# Editing a minibinder against an Actinomycetes SnoaL-like domain-containing protein

A loop methionine marks this site on an Actinomycetes SnoaL-like domain-containing protein. With other methionines it forms a greasy patch, bordered by loop backbone and charged side chains.

Target sequence: MSNPYLDEDGMYRPLEMSEAASASPAYAAARRSWAATNAGDRDAWIAGWNPEGTIEDPVGPSMFDAEGIGHTGTERLLEFWEKAVATPDHIEFRFDRGIAAGDELLCVGTMRTHMGSDIMEIDIAVDYRVDSQGQLVNLRAFWEQDVAMASGLRPLTDDDRAAIAGAVKKDV

Starting binder: MERERELERRIKRKANRLRKLKKPMRFWREAYEEFKKQGQKDLAVAALQLFLRLYERYLEVKEEFEEAIEEYLEFLEER

The binder's first helix lies across target M63, T87 and M115, while its second covers target M149 and L153. All structures and outcomes here are computational predictions, not experimental measurements. Each mutant is compared with the parent, meaning the best design so far.

## E34D, F35W and L43I

This mutant ranks far lower than the parent. Binder E34 and F35 rest on target M63, and F35 and L43 on target M149. The mutant cannot be placed reliably, so crowding by tryptophan is only one possible cause.

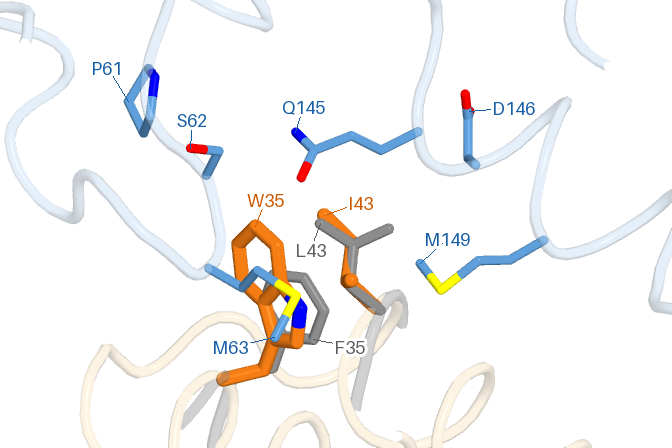
F35W and L43I overlaid on the parent's pose near target M63 and M149, with old side chains gray, new ones orange and target residues blue. Only one of the repeated predictions is pictured each time, with dashes for its possible hydrogen bonds; the text follows the consensus of the predictions, so the two can differ.

## R26K, F27L and E34Q

These first-helix edits are predicted to be deleterious. Position 26 makes no lasting contact either way. L27 keeps target M63, F64 and T87 but loses M115, and Q34 leaves M63. The binder shifts, bringing its W28 onto M63 and breaking its R57 salt bridge to target D118. Leucine may fill the patch less well.

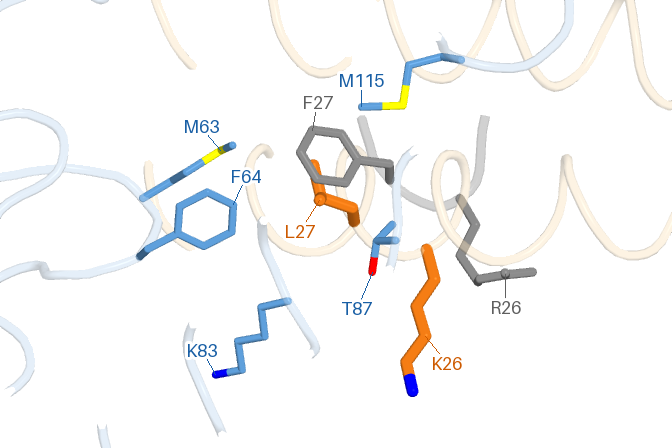
F27L and R26K beside target M63, F64, T87 and M115.

## F27V and A46W

The calculation strongly disfavors this pair. No dependable binding mode emerges. Valine removes the ring lying against target M63 and F64, while tryptophan adds bulk where alanine meets target M149. Either could spoil the fit.

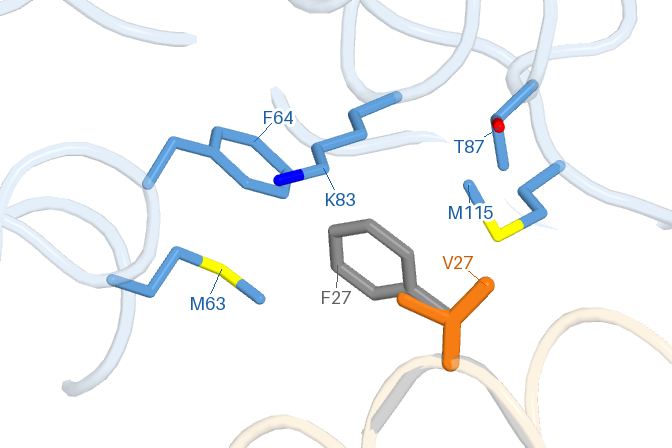
F27V superimposed on the parent's pose near target M63, F64 and T87.

## K23R and R57F

This combination is predicted to be neutral, and the parent stays. R23 still leans on target T87 but loses the hydrogen bond to its backbone. F57 trades the salt bridge with target D118 for packing against G116 and S117, which may compensate.

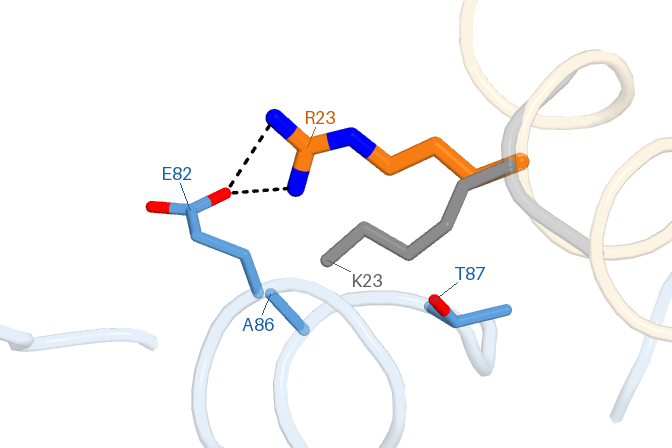
K23R near target E82, A86 and T87, with the parent overlaid on the new pose.

## Q38S and R57Y

This mutant is far inferior by the score. In the parent, Q38 hydrogen-bonds to the backbone of target S62, and R57 pairs with target D118. Serine may be too short to reach, and tyrosine lacks the charge, but the modelled complex is too uncertain to confirm either explanation.

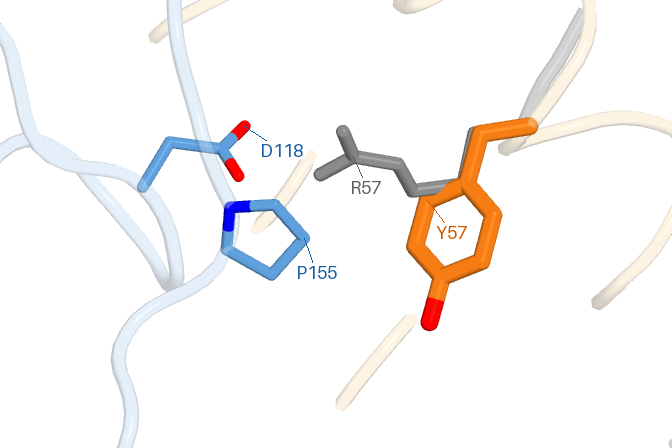
R57Y on the parent's pose, beside target D118 and P155.

## F27W, W28D and R53K

Together these are expected to reduce affinity. W27 retains only target M115, D28 gives up target M120 and M149, and K53 loses the hydrogen bond to target L153's backbone. New contacts form with target S117 and P155, but stripping cover from the methionines probably outweighs them.

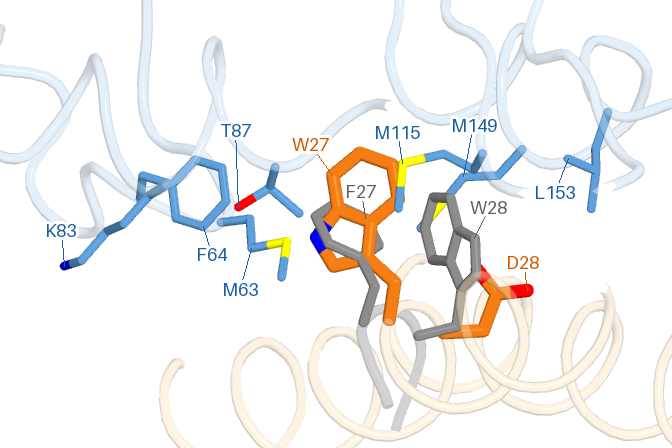
F27W and W28D among target M63, M115, M149 and L153.

## K20R, A46G and L54M

The mutant ranks lower. R20 gains salt bridges to target D89 and D171, and M54 adds target M115 while keeping L153. G46 only grazes target M149, where alanine sits snugly. With mostly gains on show, the contacts do not readily explain the drop.

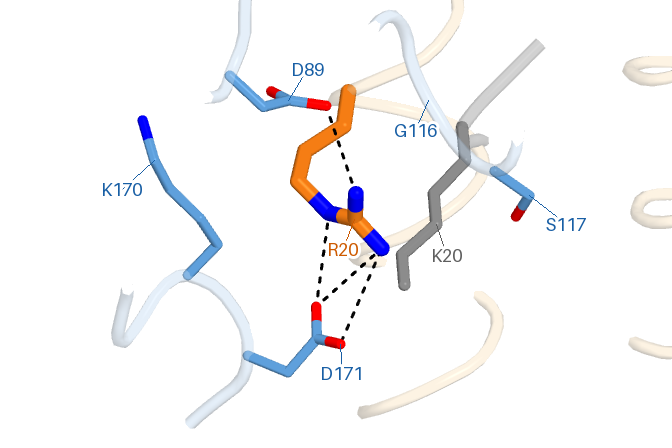
K20R with target D89, G116 and D171.

## F27I and F35L

These edits are predicted to be strongly deleterious. Both remove first-helix rings that cover target M63, and no convincing complex forms. Hydrophobicity alone seems insufficient at one or both positions, where size and shape may also matter.

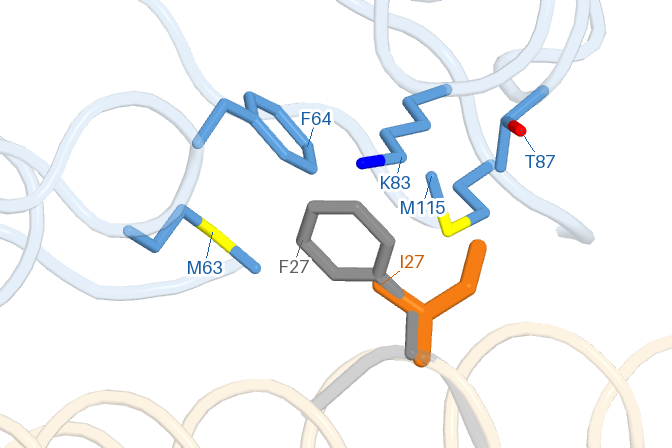
F27I laid onto the parent's pose near target M63, F64 and M115.

## K20H and K23R

This mutant ranks about level with the parent and is not kept. H20 hydrogen-bonds to target D89, and R23 forms a salt bridge with the same aspartate, giving up lysine's hold on target T87. It looks like an even exchange of polar contacts.

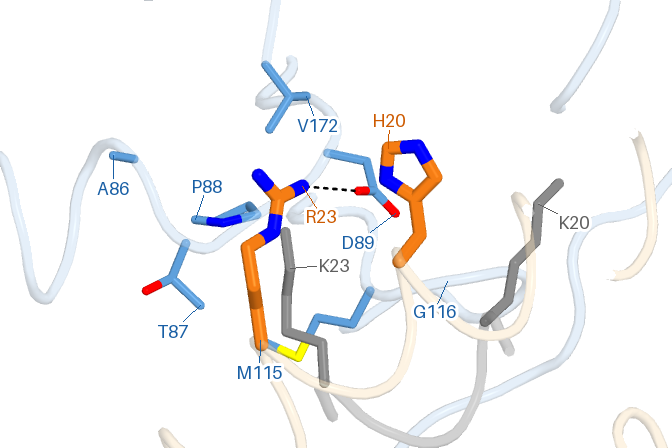
K20H and K23R near target T87 and D89.

## L43E, L50K and R57K

These second-helix edits are expected to reduce affinity sharply. Both leucines normally press against target M149, and L50 also meets target G152 and L153. The mutant has no trustworthy placement. Burying charges there is plausibly costly, and target D146 might repel binder E43.

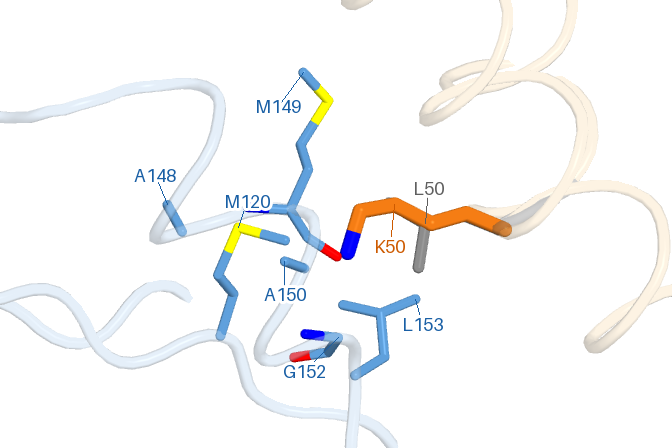
L50K on the parent's pose, facing target M149, G152 and L153.

## E34Q, Q38R and A46P

The calculation is essentially indifferent, so the parent stands. R38 hydrogen-bonds to the backbone of target M63 as well as S62, while Q34 loosens from M63 and binder L43 leaves target Q145. P46 maintains contact with target M149, despite proline's tendency to disturb helices.

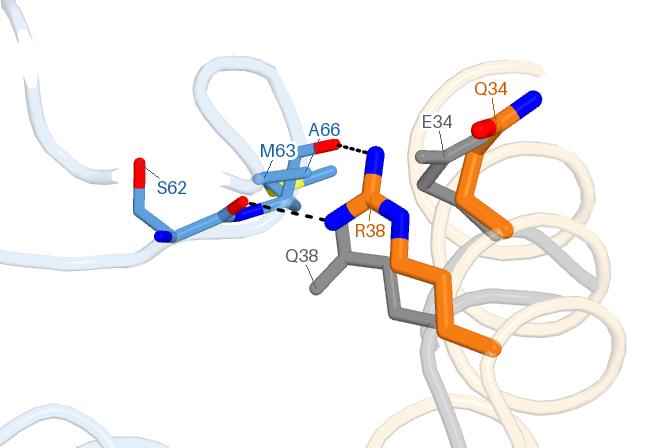
Q38R and E34Q beside target S62, M63 and A66.

## P24M, F27L and A47Y

This set ranks far lower. Parent P24 and F27 both touch target M115, while A47 just brushes target M149. The larger residues may crowd the interface as the ring is lost, but without a reliable structure the cause stays open.

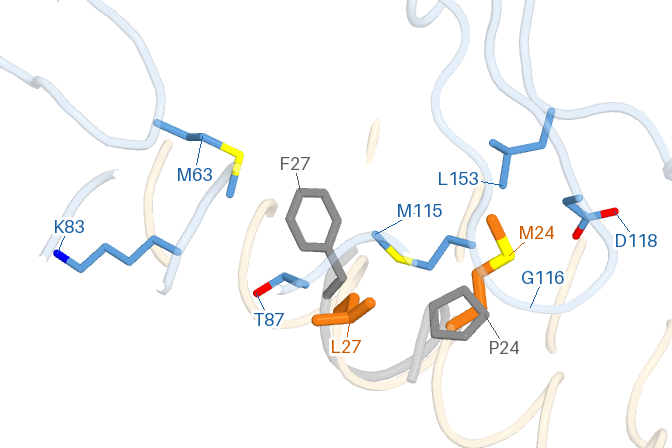
F27L and P24M overlaid on the parent's pose near target M63, T87 and M115.

## P24Q and E30D

This pair ranks far higher and becomes the parent. Proline only rests on target M115. Q24 keeps that contact and hydrogen-bonds to target D89 and the backbone of T87 and G116. D30 forms a salt bridge with target K83, whereas glutamate has no stable partner.

Binder K20 also engages the backbone of target A86 and P88, though packing against target A66, Q145 and L153 is lost from binder Q38, L43 and L54. Glutamine's amide both donates and accepts hydrogen bonds, which plausibly suits these loops, and removing proline may steady the helix. Neither edit is tested alone, so the gain cannot be assigned to either one.

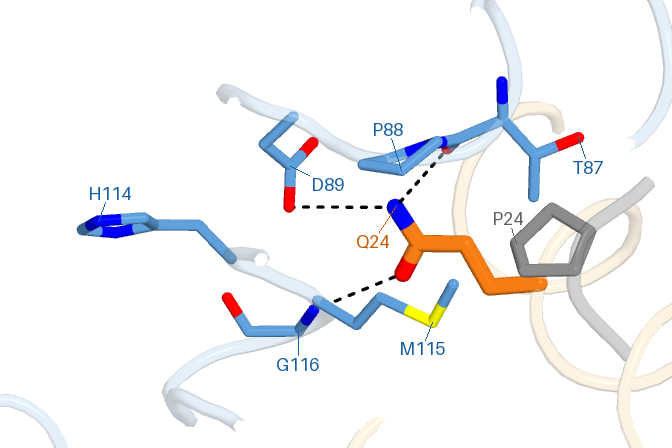
P24Q among target T87, D89, M115 and G116, with the old binder overlaid on the new pose.

## A46G, L50I and R57T

This mutant is superior by the score, and its edits carry forward. I50 keeps leucine's partners, target M149, G152 and L153. G46 only skims M149, and T57 loses the hydrogen bond that the parent's R57 makes to target S117.

Elsewhere, binder R17 takes up S117, and L43 and L54 regain target Q145 and L153, while F27 leaves target M115. The second helix may settle more comfortably. A46G also appears in a lower-ranking mutant, so glycine cannot be assumed helpful by itself.

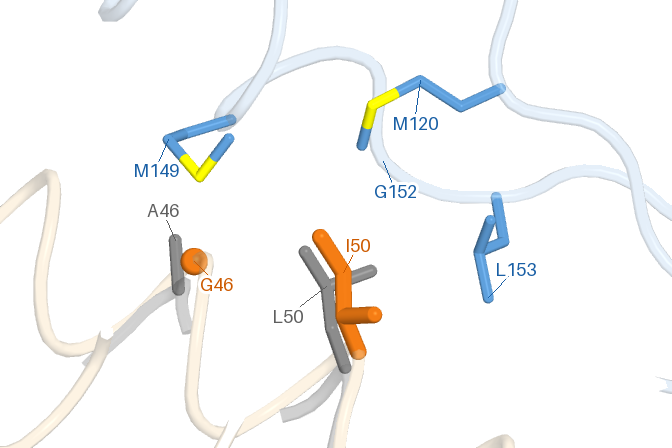
L50I and A46G against target M120, M149, G152 and L153.

## F27M and L54W

The calculation heavily disfavors these edits. Parent F27 contacts target M63, F64, K83 and T87, and L54 sits against target M115 and L153. No credible docked arrangement results. Flexible methionine may replace the ring poorly, or tryptophan may not fit.

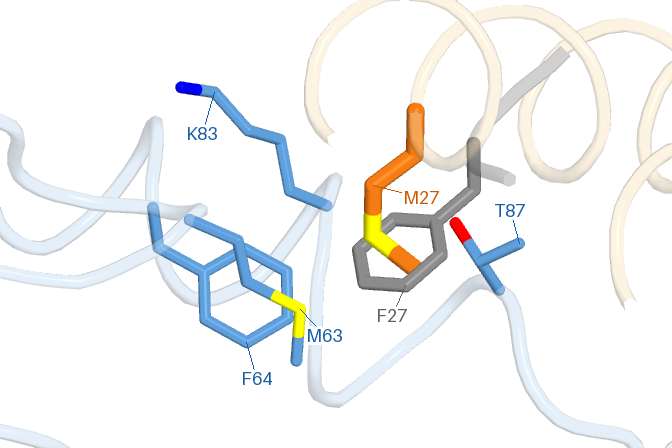
F27M with target M63, F64, K83 and T87.

## What this target wants from a binder

The best design carries P24Q, E30D, A46G, L50I and R57T. It ranks far higher than the start, and its interface is predicted with confidence.

Final sequence: MERERELERRIKRKANRLRKLKKQMRFWRDAYEEFKKQGQKDLAVGALQIFLRLYETYLEVKEEFEEAIEEYLEFLEER

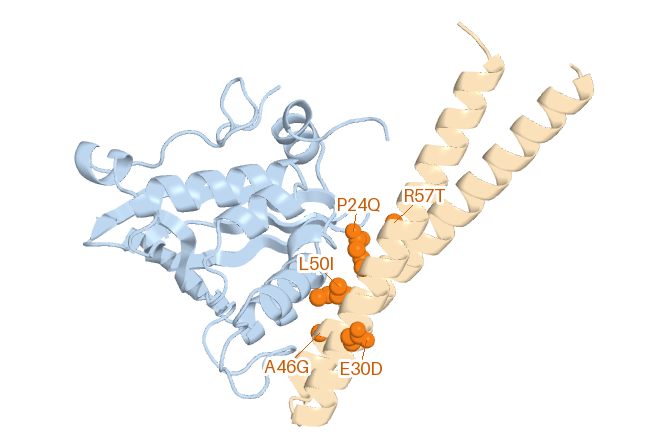
The final complex, with the target pale blue, the binder pale orange and the changed side chains as orange spheres.

The predictions favor a hydrophobic center, with aromatic binder F27, W28 and F35 around target M63, and aliphatic binder L43, I50 and L54 along target M149 and L153.

Around that center they favor polar side chains that reach target backbone. Binder Q24 and K20 engage the loop around target T87, and binder Q38 reaches target S62. Basic binder K23 and R53 pair with target E82 and D118, while position 57 can do without arginine.

The predictions argue against charges at binder positions 28, 43 and 50, tryptophan at 35, 46 or 54, and replacing F27. Every mutant lacking that phenylalanine ranks lower, although each of these warnings rests on edits made in combination.